User: How can an antibody grip a helical surface that mixes exposed hydrophobic side chains with charges of both signs? The target is a Lactococcus prophage protein, possibly just one domain.

Target sequence: MIEDINLKNAEISAILTMVFDEIQGIYNLEEENRNYELNRLKDSLTVSLYMMDERVKEINKIAGLIMNAEVQKG

Starting antibody Fv: VH: EVQLVESGGGLVQPGGSLRLSCATSGFTFTDYYMSWVRQAPGKGLVWIGEVEGDLGYANYTPSLKDQFTISRDNAKNTLYLQMNSLRAEDTAVYYCTRYKMYVEGGKPTLNPYWGQGTLVTVSS VL: DIQMTQSPSSLSASVGDRVTITCRASQDVTFLLNWYQQKPGKAPKLLIYYANRLQSGVPSRFSGSGSGTDFTFTISSLQPEDIATYYCQQILRRPITFGQGTKLEIK

Predicted starting complex, target first:
């Protein structure tokens, strides 16, 4: 459904926004907090990228179903 | 297999100090964030803080930061909690816990483990 | 600090009922939310991690959903061994914080 695609895109956008916010925040930290946050961001970024990849793959699957339905009509 | 064993709990008077230990085995200690979480009798879970695996940088719940110090000895695979100026509200079971955020085999993983806890009672 | 508010604080349900517990974060935590089960005298046990992923060895009647600030934990058919207190936990920002807990009892 188109609604499912919109939901997955919104979820990807939310994750991207949080990653950008984390990166922007690091520049203003004191050294000890910066090193801690860099290590934490490294760990959480890998998981966040995987979560986004899952949503992209689900979007591609739904788009494929939509395209197959259009081909069968046409 | 994986073990996290807390020790050092007991009865302590108000204003006193206590050091808790968490002996670990069965995993690569330096790969994991190690944390202390406490639970007062009949109450919820409160994160005290954590220490990262390699360089030992720590972060704390701000209201507890002046009272508690978390450290790790990577040579002994042991996590410590130094508690100072203890008060009655610090009476709780103290849990040692680990986690690691990573992706393995294409699947995001957290891999947490909790010790059995050690009771600290602060009473006159 | 991100406050986690669970609803309800306690509930009673019958064996076989569908049970739903909600967790609301005061700030967006994306998908970095976990659900724990704790039985009396025991350490918490992870059931659901990253909002909707079932931990290995956990029965499939347990599930989680949601993202951002609103999360739901569901037991599809309550069993007697599910009597416990349930906690949500966010792990996006420090300090790591837990919900206040939901005590689940059998009628």
């Amino acid at each position: 459904m188109i609604e499912d695609i919109n939901l997955k895109n919104a979820e990807i956008s939310a994750i991207l926004t949080m990653v950008f916010d984390e990166i922007q925040g690091i520049y203003n930290l004191e050294e000890e907090n910066r090193n801690y946050e860099l290590n934490r961001l490294k760990d959480s970024l890998t998981v966040s990228l995987y979560m986004m990849d899952e949503r992209v793959k689900e979007i591609n699957k739904i788009a494929g179903l939509i395209m197959n339905a259009e081909v069968q009509k046409g | 297999e994986v073990q996290l064993v807390e020790s050092g709990g007991g009865l302590v008077q108000p204003g006193g100090s206590l050091r808790l230990s968490c002996a670990t085995s069965g995993f690569t200690f330096t790969d994991y964030y190690m944390s202390w979480v406490r639970q007062a009798p009949g109450k919820g879970l409160v994160w005290i803080g954590e220490v990262e695996g390699d360089l030992g940088y720590a972060n704390y719940t701000p209201s507890l930061k002046d009272q508690f110090t978390i450290s790790r000895d990577n040579a002994k695979n042991t996590l410590y909690l130094q508690m100072n100026s203890l008060r009655a509200e610090d009476t709780a079971v103290y849990y040692c816990t680990r986690y690691k955020m990573y992706v393995e085999g294409g699947k995001p993983t957290l891999n947490p483990y909790w010790g059995q806890g050690t009771l600290v009672t602060v009473s006159s | 600090d991100i406050q986690m508010t669970q609803s309800p604080s306690s509930l009673s349900a019958s064996v076989g009922d569908r049970v739903t517990i909600t967790c609301r974060a005061s700030q967006d935590v994306t998908f970095l939310l976990n659900w724990y089960q704790q039985k009396p005298g025991k350490a918490p046990k992870l059931l659901i991690y990253y909002a909707n992923r079932l931990q290995s060895g956990v029965p499939s009647r347990f599930s989680g959903s949601g993202s951002g600030t609103d999360f739901t934990f569901t037991i599809s058919s309550l069993q007697p061994e599910d009597i416990a207190t349930y906690y949500c936990q966010q792990i996006l920002r420090r300090p790591i914080t837990f919900g206040q807990g939901t005590k689940l009892e059998i009628k």

Model: It needs to cover the oily groups while giving buried polar ones partners. Everything I say about structures and binding is computed, not measured. Numbering is sequential along each chain; H: marks the heavy chain, L: the light, and target residues have no prefix. The parent is the best design so far.

User: H:Gly106 hydrogen-bonds to Tyr50 through its backbone. By your best estimate, does H:G106I strengthen, weaken or preserve binding?

Model: It strengthens it, by this estimate, and becomes the parent. H:Ile106 only grazes Tyr50, while H:Tyr33 gains packing on Arg40 and L:Phe31 shifts from Glu11 and Arg55 toward Val47 and Ser48. Any benefit seems indirect.

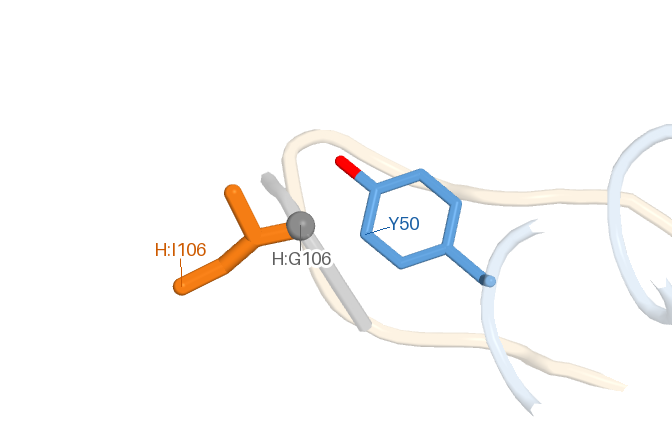
H:G106I beside Tyr50, with the old side chain gray, the new one orange and target residues blue. Each close-up shows one of several predicted models, with close polar atoms joined by dashes; a bond that most other predictions lack is treated as absent in the text.

User: H:Tyr102 brushes Val47, H:Ile106 brushes Tyr50, L:Thr30 rests on Ala14, Ile15 and Met18, and L:Arg53 contacts Met51 and pairs with Glu54. Is binding gained or reduced with H:Y102T, H:I106V, L:T30G and L:R53K?

Model: Greatly reduced in the prediction, with no reliable placement. Glycine at L:30 may give up useful packing, but no substitution is isolated.

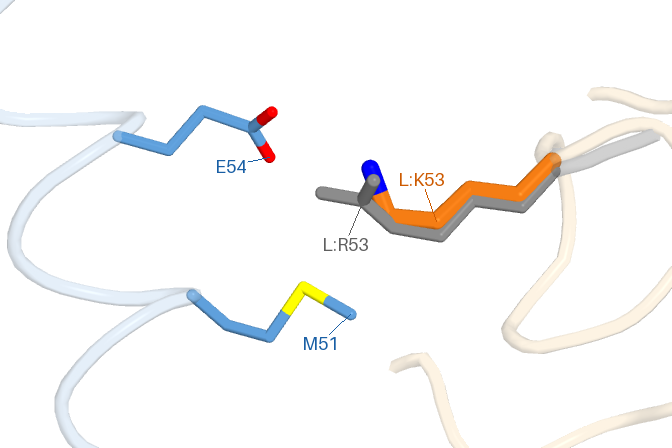
L:R53K laid onto the parent's pose, near Met51 and Glu54.

User: H:Glu52 skims Asn39, H:Met101 lies on Asp43, Ser44 and Val47, and L:Phe31 covers Ile15, Val47, Ser48 and Met51. Briefly, how do H:E52L, H:M101P, H:I106G and L:F31Y change binding?

Model: They erode predicted binding severely and leave the pose uncertain. Proline could distort the loop, or the added hydroxyl could suit the largely oily patch poorly.

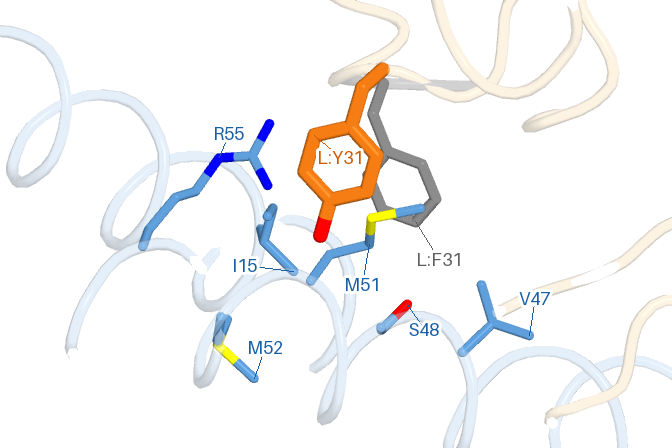
L:F31Y laid onto the parent's pose, among Ile15, Val47, Ser48 and Met51.

User: L:Leu92 touches Met18, and its backbone hydrogen-bonds to Arg40. Would you estimate that L:L92I strengthens, weakens or preserves binding?

Model: It weakens it, by this estimate. No dependable pose emerges, so contacts cannot explain why. Isoleucine branches nearer the backbone, and its fit may depend on its neighbors.

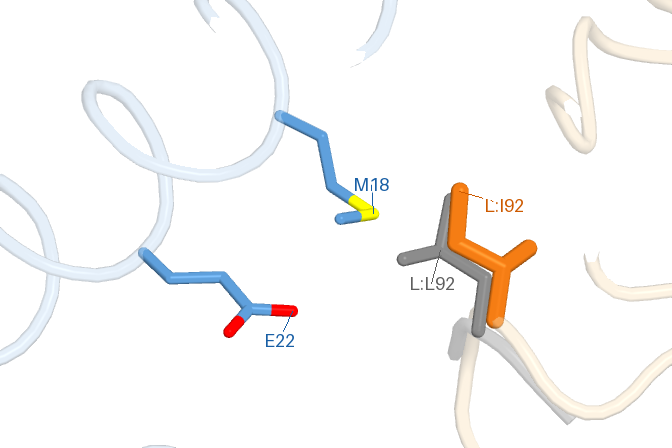
L:L92I near Met18 and Glu22.

User: H:Glu50 hydrogen-bonds to Tyr36, and H:Asn59 leans on it. Is binding gained or lost with H:E50F, H:N59K, H:I106L and L:F31S?

Model: Much is predicted to be lost, and the placement is unresolved. Phenylalanine cannot keep the Tyr36 hydrogen bond, and serine offers Ile15 and Met51 little cover; either could matter.

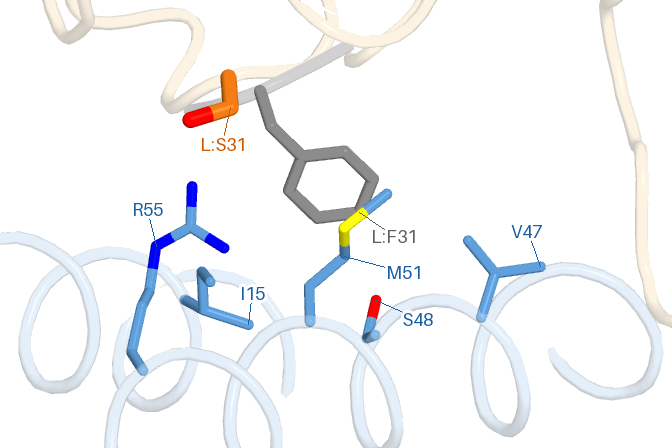
L:F31S laid onto the parent's pose, near Ile15, Val47 and Met51.

User: At those now familiar positions, what do H:N59P, H:I106F, L:F31Y and L:L92E do to binding?

Model: They sharply erode modelled binding, with no trustworthy pose. Among several possible causes, glutamate puts a charge beside oily Met18 and near acidic Glu22.

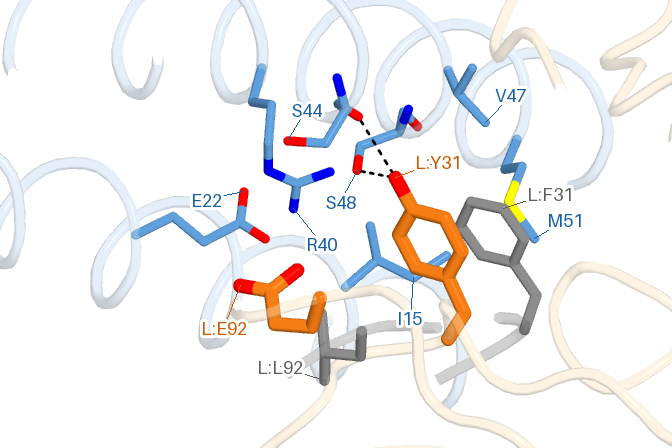
L:F31Y and L:L92E with Ile15, Glu22, Arg40 and Met51.

User: L:Arg94 hydrogen-bonds to Tyr36 and lies against Arg40 despite their like charges. What is your estimate for L:R94D with H:Y102I, L:T30F and L:F31S?

Model: Much weaker binding, by this estimate, and no settled pose. Aspartate might relieve repulsion, but it is too short to reproduce arginine's packing, and the L:31 ring disappears too. Their effects cannot be separated.

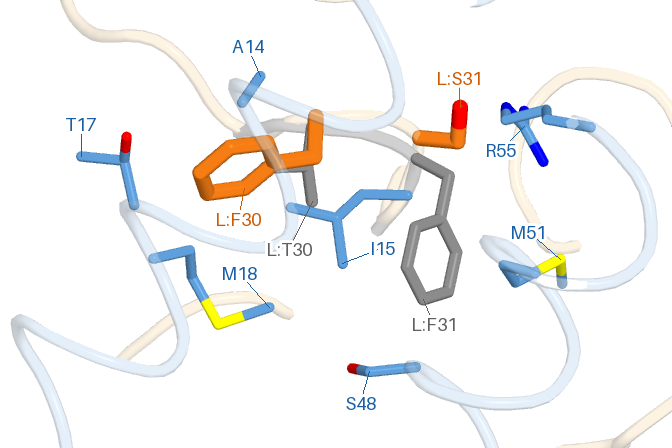
L:T30F and L:F31S laid onto the parent's pose, near Ala14, Ile15, Met18 and Met51.

User: H:Tyr57 lies along Glu32, Asn35 and Tyr36, hydrogen-bonding to Asn35. L:Arg93 just reaches Asp21 and Glu22. Is binding gained or reduced with H:Y57F and L:R93E?

Model: The prediction is a large reduction, without a credible pose. Glutamate facing acidic residues is a plausible cause, though the missing hydroxyl may contribute.

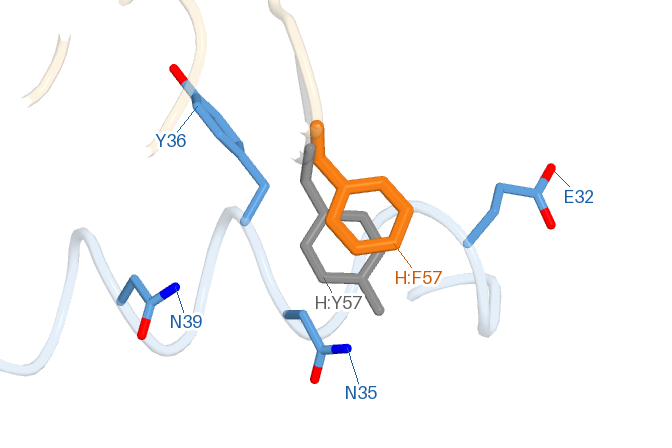
H:Y57F near Glu32, Asn35, Tyr36 and Asn39.

User: H:Tyr102 and H:Ile106 still only brush Val47 and Tyr50. How do H:Y102G and H:I106L change binding?

Model: They boost predicted binding, and both carry forward. H:Gly102 stays peripheral, while H:Leu106 restores the backbone hydrogen bond to Tyr50. H:Lys100 gains a salt bridge with Asp43, despite nearby Lys42, and L:Leu32 meets Met18. Perhaps the more flexible loop settles better.

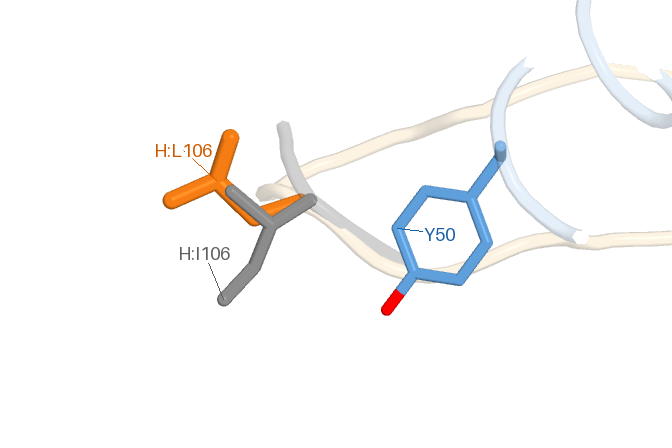
H:I106L beside Tyr50.

User: L:Leu32 and L:Leu92 both touch Met18, and the latter's backbone bonds to Arg40. Do you estimate that L:L32Y with L:L92I strengthens, weakens or preserves binding?

Model: It strengthens it, by this estimate, giving a new parent. L:Tyr32 packs against Met18 and Val47 and hydrogen-bonds to Ser48 and the Ser44 backbone. L:Ile92 keeps leucine's contacts, while H:Met101 and H:Val103 leave Val47. Tyrosine plausibly helps by serving both oily and polar neighbors. L:L92I hurt alone, but in a different parent, so the credit remains uncertain.

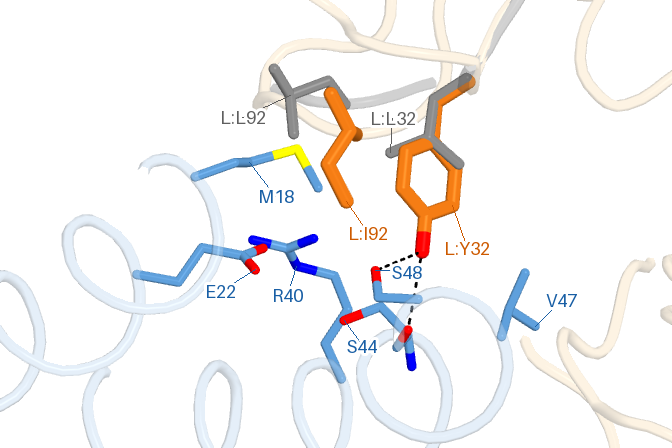
L:L92I and L:L32Y with Met18, Arg40, Ser44, Val47 and Ser48.

User: H:Tyr33 rests on Arg40 and hydrogen-bonds to the Asn39 and Arg40 backbones. H:Glu52 skims Asn39, H:Leu55 has no steady partner, and H:Leu106 bonds to Tyr50. Is binding gained or reduced with H:Y33F, H:E52D, H:L55S and H:L106G?

Model: Gained, in the prediction, and all are kept. H:Phe33 packs against Tyr36, Asn39 and Arg40. H:Asp52 touches Tyr36 and hydrogen-bonds to Asn39, H:Ser55 grazes Tyr36, and H:Gly106 retains the backbone bond. H:Asn59 now hydrogen-bonds to Tyr36 as L:Arg94 stops doing so, and H:Tyr57 trades Asn35 for Asn33. A closer fit around Tyr36 may outweigh the lost bonds.

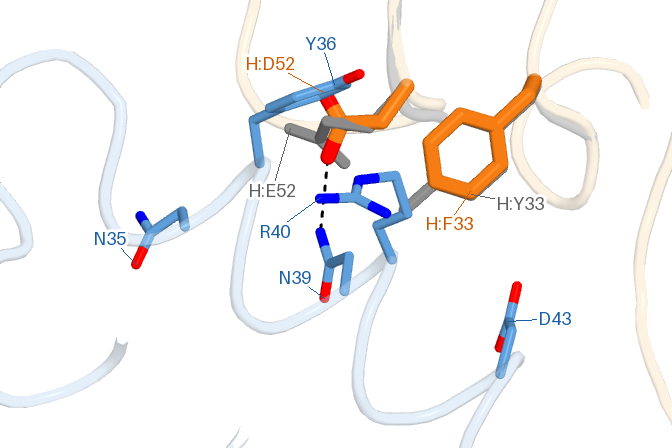
H:Y33F and H:E52D near Tyr36, Asn39 and Arg40.

User: H:Tyr57 now covers Glu32, Asn33 and Tyr36, and L:Phe31 still spans Ile15, Val47, Ser48 and Met51. How do H:Y57K and L:F31I change binding?

Model: They erode predicted binding. H:Lys57 keeps Tyr36, forms a salt bridge with Glu32 and hydrogen-bonds to Asn33, but L:Ile31 reaches only Met51. Exposed polar bonds, which compete with water, may not repay that lost packing.

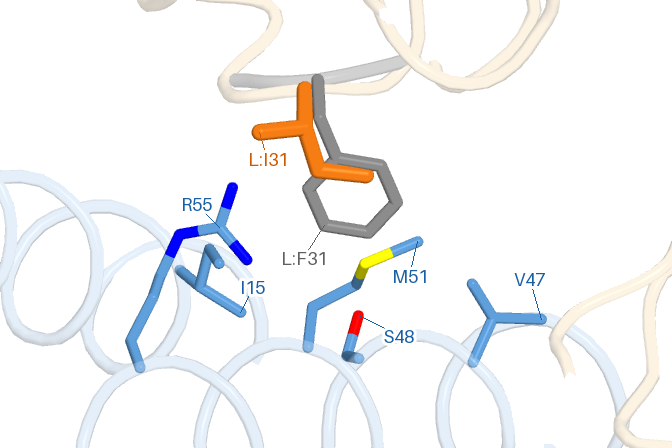
L:F31I near Ile15, Val47, Ser48 and Met51.

User: L:Tyr50 lies on Val47 and Met51, L:Thr30 on Ala14, Ile15 and Met18, and H:Gly102 brushes Val47. What is your estimate for H:Y57L, H:G102R, L:T30I and L:Y50T?

Model: Binding weakens greatly, by this estimate, and no convincing pose remains. Removing aromatic rings while adding bulk elsewhere may spoil the fit, but no single cause stands out.

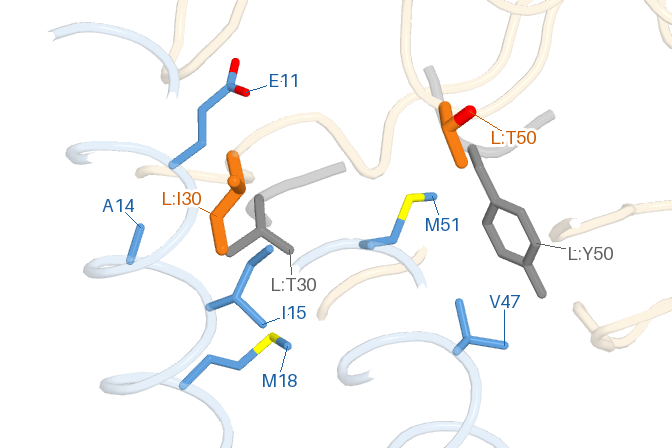
L:T30I and L:Y50T near Ala14, Ile15, Met18, Val47 and Met51.

User: H:Phe33 contacts Tyr36, Asn39 and Arg40, and L:Tyr50 contacts Val47 and Met51. Is binding gained or reduced with H:F33L and L:Y50F?

Model: Neither; predicted binding is about unchanged, so the parent stays. L:Phe50 keeps the same packing, suggesting the hydroxyl is dispensable. H:Leu33 only skims Tyr36 and H:Asp52 loses its Asn39 bond, while H:Met101 regains Val47. Small effects may cancel.

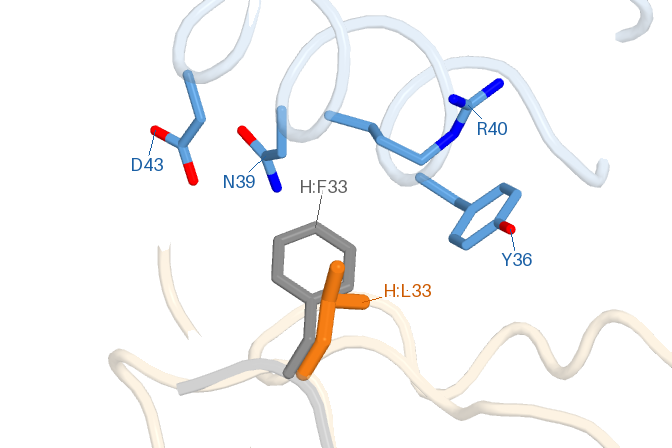
H:F33L near Tyr36, Asn39 and Arg40.

User: H:Tyr57 covers Glu32, Asn33 and Tyr36, while L:Tyr32 joins Met18, Ser44, Val47 and Ser48. Briefly, how do H:Y57W and L:Y32D change binding?

Model: They erode modelled binding, and neither is kept. H:Trp57 has tyrosine's partners, but L:Asp32 makes no lasting contact. A short, charged side chain probably cannot bridge that partly oily gap, making it the likelier cause.

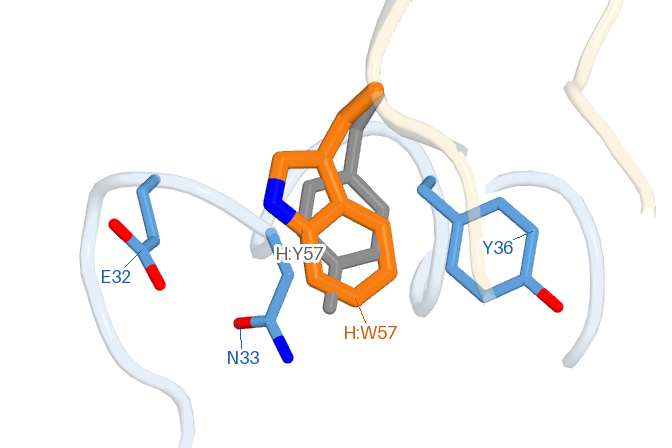
H:Y57W near Glu32, Asn33 and Tyr36.

User: Which design is best overall, and what does this target want?

Model: The best carries H:Y33F, H:E52D, H:L55S, H:Y102G, L:L32Y and L:L92I, with H:106 back at glycine. It is predicted to bind far better than the start, with a confidently modelled interface.

Final sequences: VH: EVQLVESGGGLVQPGGSLRLSCATSGFTFTDYFMSWVRQAPGKGLVWIGEVDGDSGYANYTPSLKDQFTISRDNAKNTLYLQMNSLRAEDTAVYYCTRYKMGVEGGKPTLNPYWGQGTLVTVSS VL: DIQMTQSPSSLSASVGDRVTITCRASQDVTFYLNWYQQKPGKAPKLLIYYANRLQSGVPSRFSGSGSGTDFTFTISSLQPEDIATYYCQQIIRRPITFGQGTKLEIK

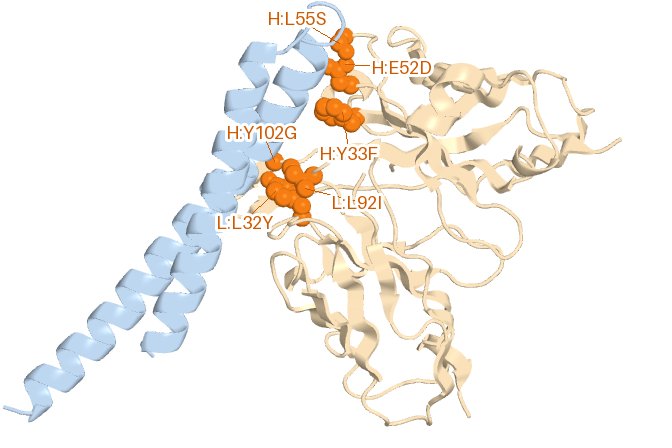
The final complex, with the target pale blue, the binder pale orange and side chains that differ from the start as orange spheres.

Model: The predictions favor aromatic cover over Ile15, Met18, Val47 and Met51: phenylalanine at L:31, a ring at L:50, and tyrosine at L:32, whose hydroxyl can reach Ser44 and Ser48. L:Thr30 and an aliphatic residue at L:92 complete the patch.

Around Tyr36 and Asn39, they favor hydrogen-bonding side chains at H:50, H:52, H:54 and H:59, with packing from H:33 and H:57. H:Met101, H:Val103 and H:Pro108 lie along the helix from Asp43 to Met51, while H:106 needs little side chain to bond to Tyr50. H:Lys100 and L:Arg53 supply positive partners for Asp43 and Glu54.

The predictions discourage replacing L:Phe31, putting acids at L:32, L:92 or L:93, and trading broad packing for exposed charge pairs. These warnings come from combined substitutions, so each is an inference.